Mutating a nanobody against a bacterial SHOCT domain protein

A tyrosine stood out at the binding site of this bacterial SHOCT domain-containing protein, set in a helical surface between basic side chains and a patch of leucines. The effect of each mutation, like every structure described here, came from computation rather than experiment.

Target sequence: MPSQWETFVDTLIAGGKQIAKDELKILISLSKEDANDFIRSQGEKLERYLDLLAAGQITKEEFELLVKDLKDLTEMRALELQVAAKASAQRLVAGVTKLIIEGLLKLV

Starting nanobody (VHH): DVQLQASGGGSVQAGGSLRLSCVASQNILSKYLMGWYRQVPGSQRERVALIDDDITPLAGSVEGRFTISRDNAKNSIYLQMNNLKPEDSAVYYCRALRRTSYWGQGTQVTVSS

Modelled complex:
């Protein structure tokens, strides 16, 4: 079953927006299934923020605030993580930057 | 259902400080996105500050003057408002959000010149 944010993004794509939905879904899934508790927490938060935006429960500005905070916290915590978890944090930061901040946010 | 009780409003001179409190009826703060909003008559509610789970957010500070915080032992969130200006006068509401919103009744803040 698709999540609420996936249906929302499908609507945007149908309206002609270029959104890397599959890459975003992979990023979220990998983070939510990470061995590290902090990384899993950030993946679950990211999906929750997307679902809230899709449901109209938060504004674009509120969503932007939350995802930038998530990115900044993940960057800061990566300095303290062991090698495998650090790689996961770096992937999450890069993905949020490219797919959401530089991508989705400019189109909603 | 979640019930929220906002308090701590009042009258203060410009340059003064106030601390708003919001107590939830259940121990739920770690599961909800929480926030403070404000509204003047004739305008839409404006976001002031947001806080998630266990993370103290960096955002929501009006010109760096307002700080949101959380005390899980008291099932409460707070808004510390410093260097208040007359334009900060409004009804301040707390919000708890997961899939739908629960709003407090609001607390009036009045800042006089």
């Amino acid at each position: 079953m698709p999540s609420q944010w996936e249906t929302f993004v499908d609507t945007l794509i149908a309206g002609g927006k270029q959104i890397a939905k599959d890459e975003l879904k992979i990023l979220i899934s990998l983070s939510k299934e990470d061995a590290n508790d902090f990384i899993r927490s950030q993946g679950e938060k990211l999906e929750r923020y997307l679902d809230l935006l899709a449901a109209g429960q938060i504004t674009k500005e509120e969503f932007e605030l939350l995802v930038k905070d998530l990115k900044d916290l993940t960057e800061m915590r990566a300095l303290e993580l062991q090698v495998a978890a650090k790689a996961s944090a770096q992937r999450l930061v890069a993905g949020v930057t490219k797919l959401i901040i530089e991508g989705l946010l400019k189109l909603v | 259902d979640v019930q929220l009780q906002a308090s701590g409003g009042g009258s203060v001179q410009a340059g003064g400080s106030l601390r708003l409190s919001c107590v939830a009826s259940q121990n739920i703060l770690s599961k909800y996105l929480m926030g403070w909003y404000r509204q003047v008559p004739g305008s839409q509610r404006e976001r002031v500050a947001l806080i998630d789970d266990d993370i103290t957010p960096l955002a929501g500070s009006v010109e760096g003057r307002f700080t949101i915080s959380r005390d899980n032992a008291k099932n409460s969130i707070y808004l510390q408002m410093n260097n208040l200006k007359p334009e900060d006068s409004a009804v301040y509401y707390c919000r708890a959000l997961r899939r739908t919103s629960y709003w407090g009744q609001g607390t009036q803040v009045t800042v006089s010149s």

Residues were numbered sequentially along each chain. The target's tyrosine, Tyr49, lay beside Lys45 and Arg48, all facing the binder's CDR2, while CDR3 reached the target's loop residue Gln57. Each trial mutated the best design so far, called the parent, and was compared with it.

Trial 1. Ile55→Thr in CDR2 was predicted to be harmless but no improvement. Threonine, smaller and more polar but also β-branched, kept the contact with target Leu73, and binder Leu58 came to rest against target Asp69. The parent was kept.

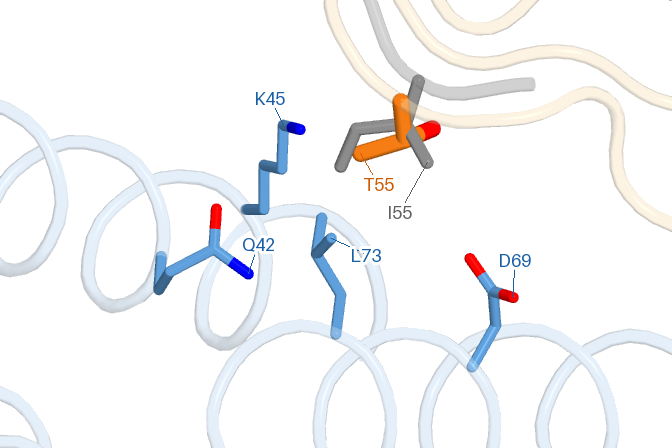
Ile55→Thr near target Gln42, Lys45, Asp69 and Leu73, with the old side chain gray, the new one orange and target residues blue. Each close-up shows one of several predicted models, with close polar atoms joined by dashes; the text follows the consensus of the predictions, so the two can differ.

Trial 2. Lys31→Tyr with Leu33→Trp, both in CDR1, was predicted to be very harmful. Lys31 had only grazed target Arg48, while Leu33 had packed against target Leu66. The variant could not be placed reliably on the target, perhaps because the larger rings lacked room, and it was discarded.

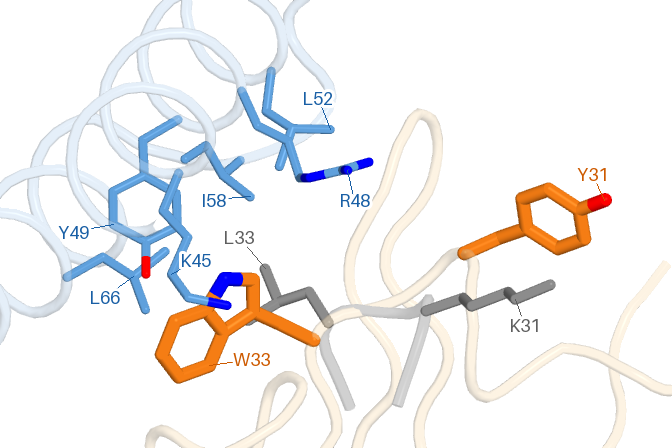
Lys31→Tyr and Leu33→Trp among target Lys45, Arg48, Tyr49, Leu52 and Leu66.

Trial 3. Pro57→Gly in CDR2 and Ser101→Leu in CDR3 were together predicted to be very harmful. Pro57 had lain at the edge of target Asp69, and Ser101 had hydrogen-bonded to target Gln57. No dependable binding geometry emerged. Glycine may have loosened the loop, and leucine had no hydroxyl for that bond, but the effects could not be separated. Neither was kept.

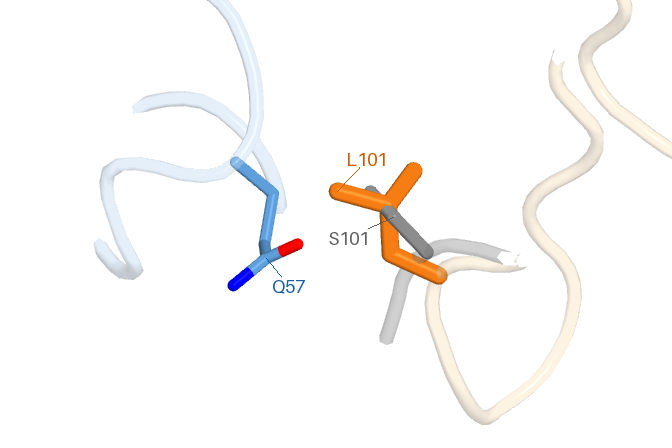
Ser101→Leu beside target Gln57, with the variant laid onto the parent's pose.

Trial 4. Pro57→Ile in CDR2 with Arg99→Lys in CDR3 was predicted to be very helpful. Where proline had skimmed target Asp69, isoleucine packed against target Leu65 and Leu66, a good match for an aliphatic side chain. Position 99 remained peripheral. Binder Leu33 gained contact with target Leu52, and binder Ile55 with target Tyr49 and Leu70, although framework Tyr37 lost its hydrogen bond to target Glu62. Broader hydrophobic packing was the likely explanation, though neither mutation was tested alone. This variant became the parent.

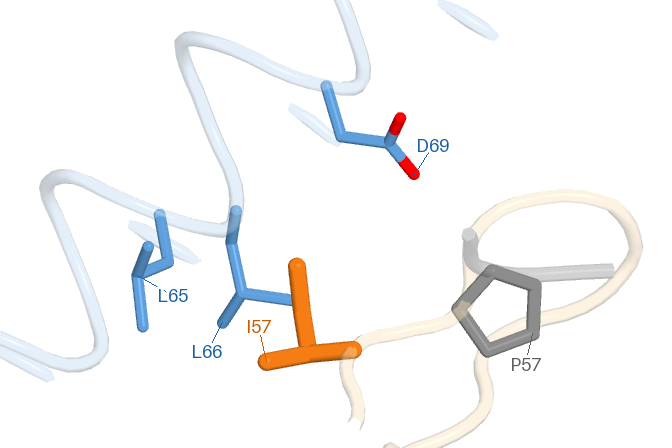
Pro57→Ile at target Leu65, Leu66 and Asp69, with the old binder laid onto the new pose.

Trial 5. Ile55→Asp in CDR2 with Arg98→His in CDR3 was predicted to be harmful. Ile55 had rested against target Tyr49, Asp69 and Leu70. Aspartate instead formed a salt bridge with target Lys45, but binder Asp54 lost its own bridge to that lysine, and the new charge sat close to target Asp69. Position 98 still just brushed target Leu52. Repulsion probably contributed to the cost, even though binder Tyr37 regained its bond to target Glu62. The parent stayed.

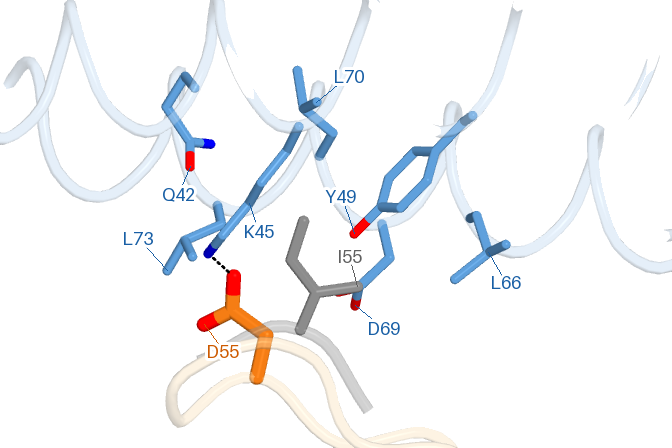
Ile55→Asp among target Lys45, Tyr49, Asp69 and Leu70.

Trial 6. Arg95→Lys in CDR3 was predicted to be harmless. Lysine kept the charge and most of the length, but only grazed target Gln57, whose backbone arginine had hydrogen-bonded. Binder Leu97 also lost its packing against target Leu52. Both contacts seemed dispensable here, but without a gain the mutation was not adopted.

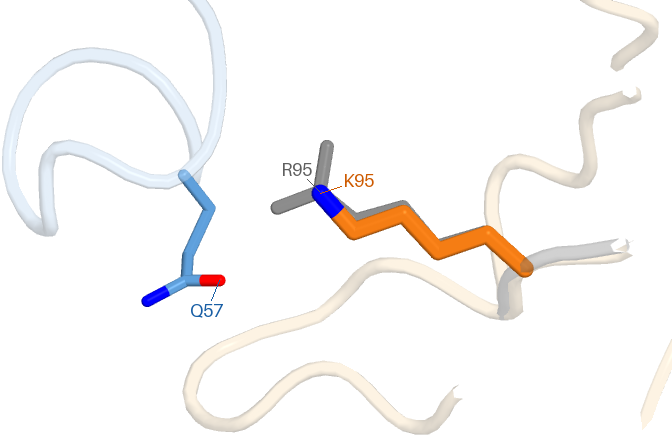
Arg95→Lys beside target Gln57.

Trial 7. The prediction for Ile55→Phe in CDR2 with Lys99→Thr in CDR3 was that the pair would be very harmful. Phenylalanine lay against target Asp69, Leu70 and Leu73 but gave up Tyr49, while position 99 remained marginal. Binder Lys31 lost a backbone hydrogen bond to target Arg48, Asp54 its salt bridge to target Lys45, and Leu97 its packing against target Leu52. The ring may have displaced neighbouring residues. Both mutations were dropped.

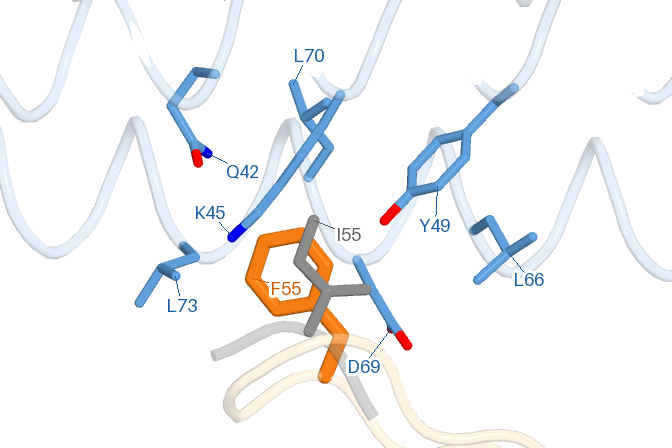
Ile55→Phe among target Lys45, Tyr49, Asp69, Leu70 and Leu73.

Trial 8. Asp52→Tyr in CDR2, combined with Arg98→Ser in CDR3, was predicted to be very harmful. Asp52 had formed a salt bridge with target Arg48, hydrogen-bonded to Tyr49 and nestled against Lys45 and Tyr49, whereas binder Arg98 had made little contact. The variant had no trustworthy placement and was set aside. Losing a compact acid from this basic patch was the likelier cause.

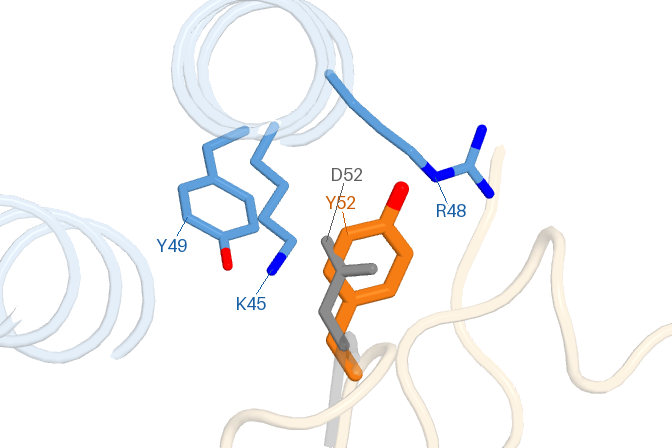
Asp52→Tyr at target Lys45, Arg48 and Tyr49.

Trial 9. Leu50→Val with Asp52→Ser, both in CDR2, was predicted to be very harmful. The nanobody adopted a different pose, in which Ser52 hydrogen-bonded to target Glu62 instead of meeting Arg48 and Tyr49, and Val50 only skimmed target Leu66. With trial 8, this suggested that the carboxylate helped to fix the pose, though both trials carried another mutation. The parent was retained.

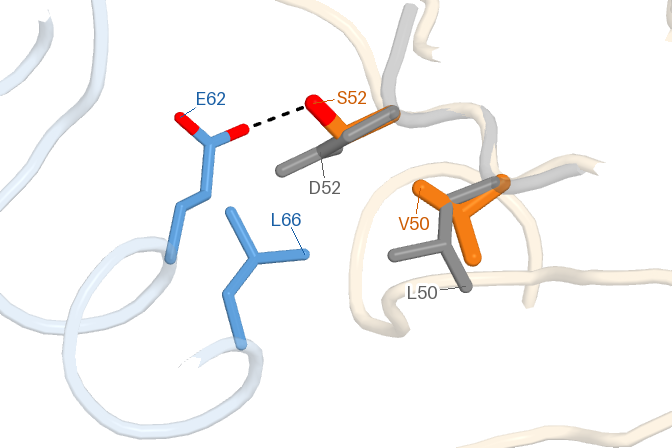
Leu50→Val and Asp52→Ser near target Glu62 and Leu66, with the old binder laid onto the new pose.

Trial 10. Ser30→Glu in CDR1 and Ile57→Phe in CDR2 were jointly predicted to be very harmful. Glutamate, like serine, hardly reached target Arg48. Phenylalanine kept contact with target Leu65 but lost Leu66, and binder Asp54 came against target Leu73. A flat ring may have fitted the leucines poorly, but these modest changes did not fully explain so large a loss. Neither mutation went forward.

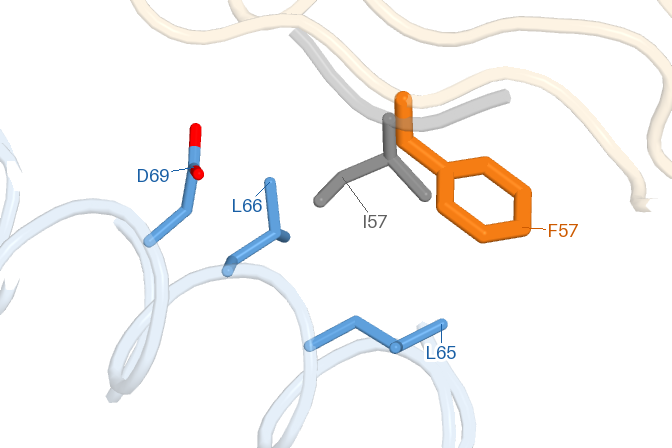
Ile57→Phe at target Leu65, Leu66 and Asp69.

Trial 11. Thr56→Leu in CDR2 was predicted to be helpful. Both residues hydrogen-bonded to target Asp69 through their backbone, so the contacts did not explain the gain. Removing a β-branch might have eased the loop's conformation. Leu56 joined the parent.

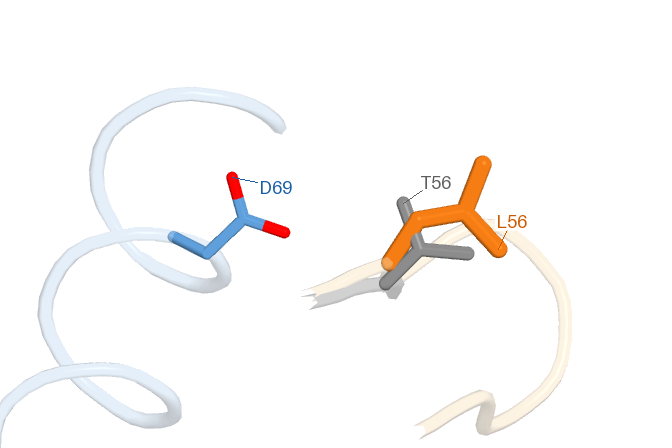
Thr56→Leu beside target Asp69.

Trial 12. Ser30→Asp in CDR1 with Arg98→Gly in CDR3 was predicted to be harmless, with no net benefit. Both positions stayed at the fringe, 30 near target Arg48 and 98 near target Leu52. Binder Ile57 gained packing against target Leu66 as binder Leu50 lost it, and Arg95 lost its hydrogen bond to the target Gln57 backbone. The parent was unchanged.

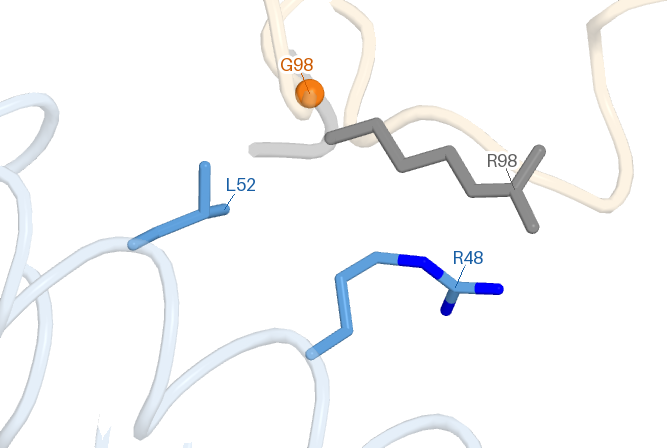
Arg98→Gly near target Arg48 and Leu52.

Trial 13. Ile55→Thr in CDR2, this time with Leu97→Ala in CDR3, was predicted to be harmless. Threonine traded packing against target Tyr49 and Leu70 for hydrogen bonds to Lys45 and Asp69. Alanine gave up leucine's close contact with target Leu52 and Gln57. Binder Asp53 exchanged its salt bridge to target Lys45 for a hydrogen bond to Ser41, and binder Leu56 lost its bond to target Asp69. Gains and losses apparently balanced, and the parent stayed.

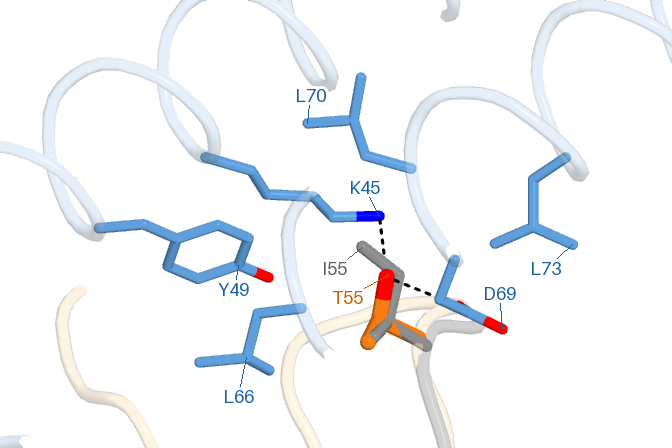
Ile55→Thr among target Lys45, Tyr49, Asp69 and Leu70.

Trial 14. Arg95→Thr in CDR3 was predicted to be harmful. Arginine had hydrogen-bonded to the backbone and side chain of target Gln57, while threonine made no lasting target contact. Packing against target Leu66 again passed from binder Leu50 to Ile57. Since lysine had been tolerated without hydrogen bonding, length or positive charge may have mattered more than the bonds themselves. Arg95 was kept.

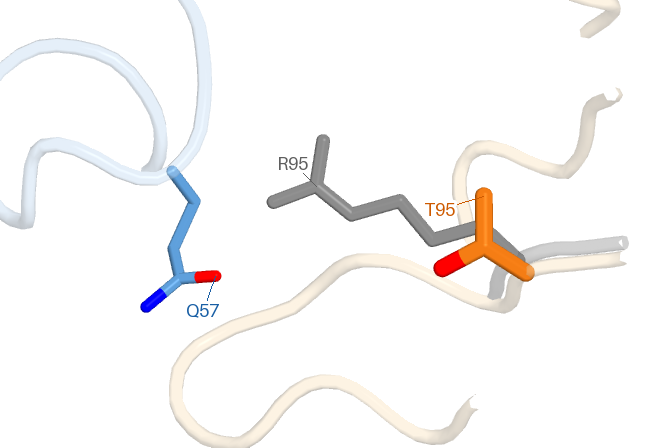
Arg95→Thr beside target Gln57.

Trial 15. Leu97→Ala with Arg98→Gly, both in CDR3, was predicted to be helpful. Leu97 had packed against target Leu52 and Gln57, and Arg98 had brushed Arg48 and Leu52, but their replacements made only glancing contact. Binder Asp53 also lost packing against target Lys45, and Ile55 against target Tyr49. The contacts therefore did not account for the gain, which may have reflected a less crowded loop. Each mutation had earlier been neutral with a different partner, so neither could take sole credit. Both entered the parent.

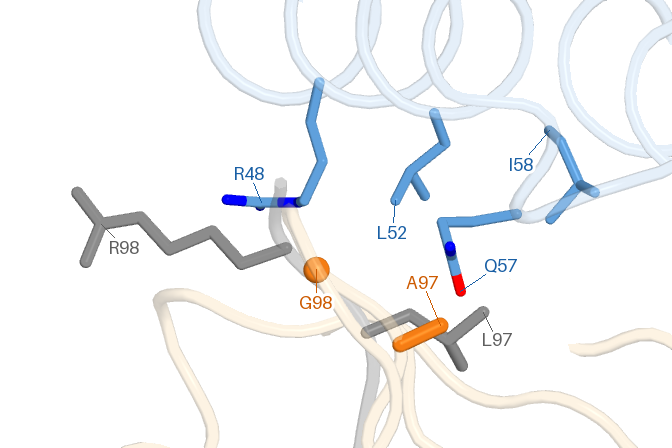
Leu97→Ala and Arg98→Gly near target Arg48, Leu52, Gln57 and Ile58.

Trial 16. Leu33→Trp in CDR1 with Asp53→Trp in CDR2 was predicted to be very harmful. Leu33 had sat against target Leu52 and Leu66, and Asp53 had bonded to target Ser41 and Lys45. The complex could not be modelled with confidence, plausibly because of added bulk and lost charge, and the variant was rejected.

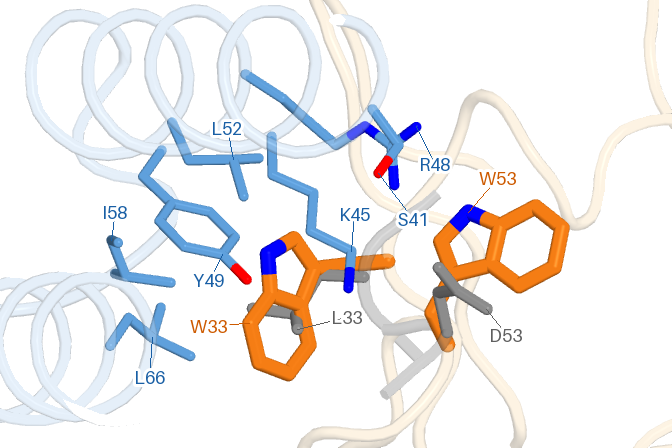
Leu33→Trp and Asp53→Trp among target Ser41, Lys45, Leu52 and Leu66.

Trial 17. Leu33→His in CDR1 with Asp53→Glu in CDR2 was predicted to be very harmful. Histidine replaced the leucine that met target Leu52 and Leu66 with a polar ring, while glutamate kept the charge that had paired with target Lys45 but lengthened its reach. The binding geometry was again uncertain, and the parent stayed. Every variant with a ring at position 33 had fared badly, suggesting a snug aliphatic site, although each had another mutation.

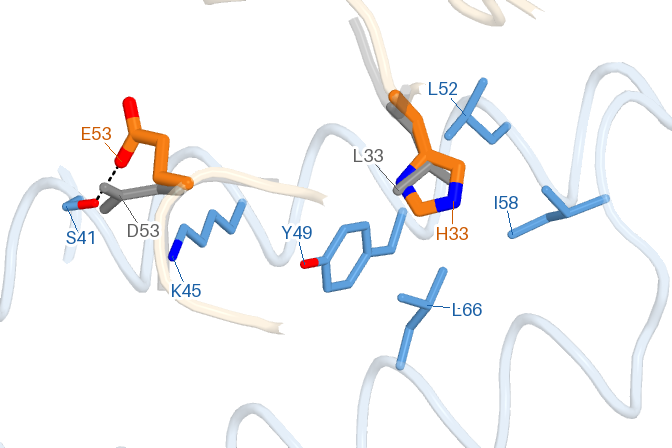
Leu33→His and Asp53→Glu among target Ser41, Lys45, Leu52 and Leu66.

The best design came from trial 15 and carried Thr56→Leu, Pro57→Ile, Leu97→Ala, Arg98→Gly and Arg99→Lys. It was predicted to be far better than the start, with a confidently modelled interface.

Final nanobody: DVQLQASGGGSVQAGGSLRLSCVASQNILSKYLMGWYRQVPGSQRERVALIDDDILILAGSVEGRFTISRDNAKNSIYLQMNNLKPEDSAVYYCRAAGKTSYWGQGTQVTVSS

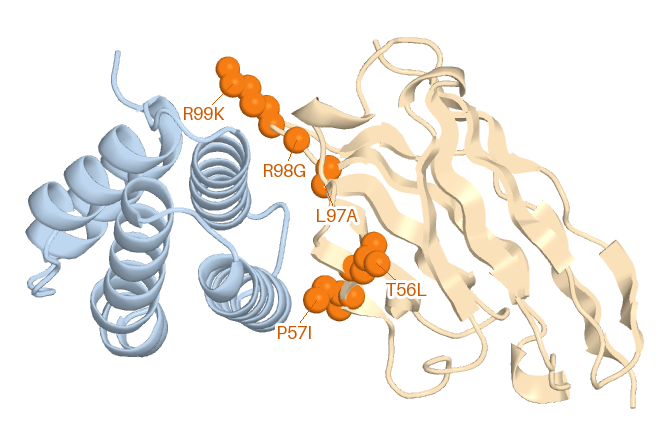
The final complex, with the target pale blue, the binder pale orange and side chains that differ from the start as orange spheres.

Overall, the predictions favored short acidic side chains at binder positions 52 to 54, with Asp52 meeting target Arg48 and Tyr49, and Asp53 and Asp54 pairing with target Lys45. Beside these they favored aliphatic packing: binder Leu33 against target Leu52 and Leu66, Leu50 against Leu66, Ile55 against Leu70, and Ile57 against Leu65. Threonine was tolerated at 55, and leucine was preferred to threonine at 56. In CDR3 they favored a long basic residue at 95 and small residues at 97 and 98 together, with Ser101 hydrogen-bonding to target Gln57. Framework Arg47 added a salt bridge to target Glu62.

The predictions disfavored shortening Arg95 to threonine. On the weaker evidence of paired mutations, they also disfavored replacing Asp52, placing an acid at 55 beside target Asp69, and putting aromatic rings at binder positions 33, 55 or 57.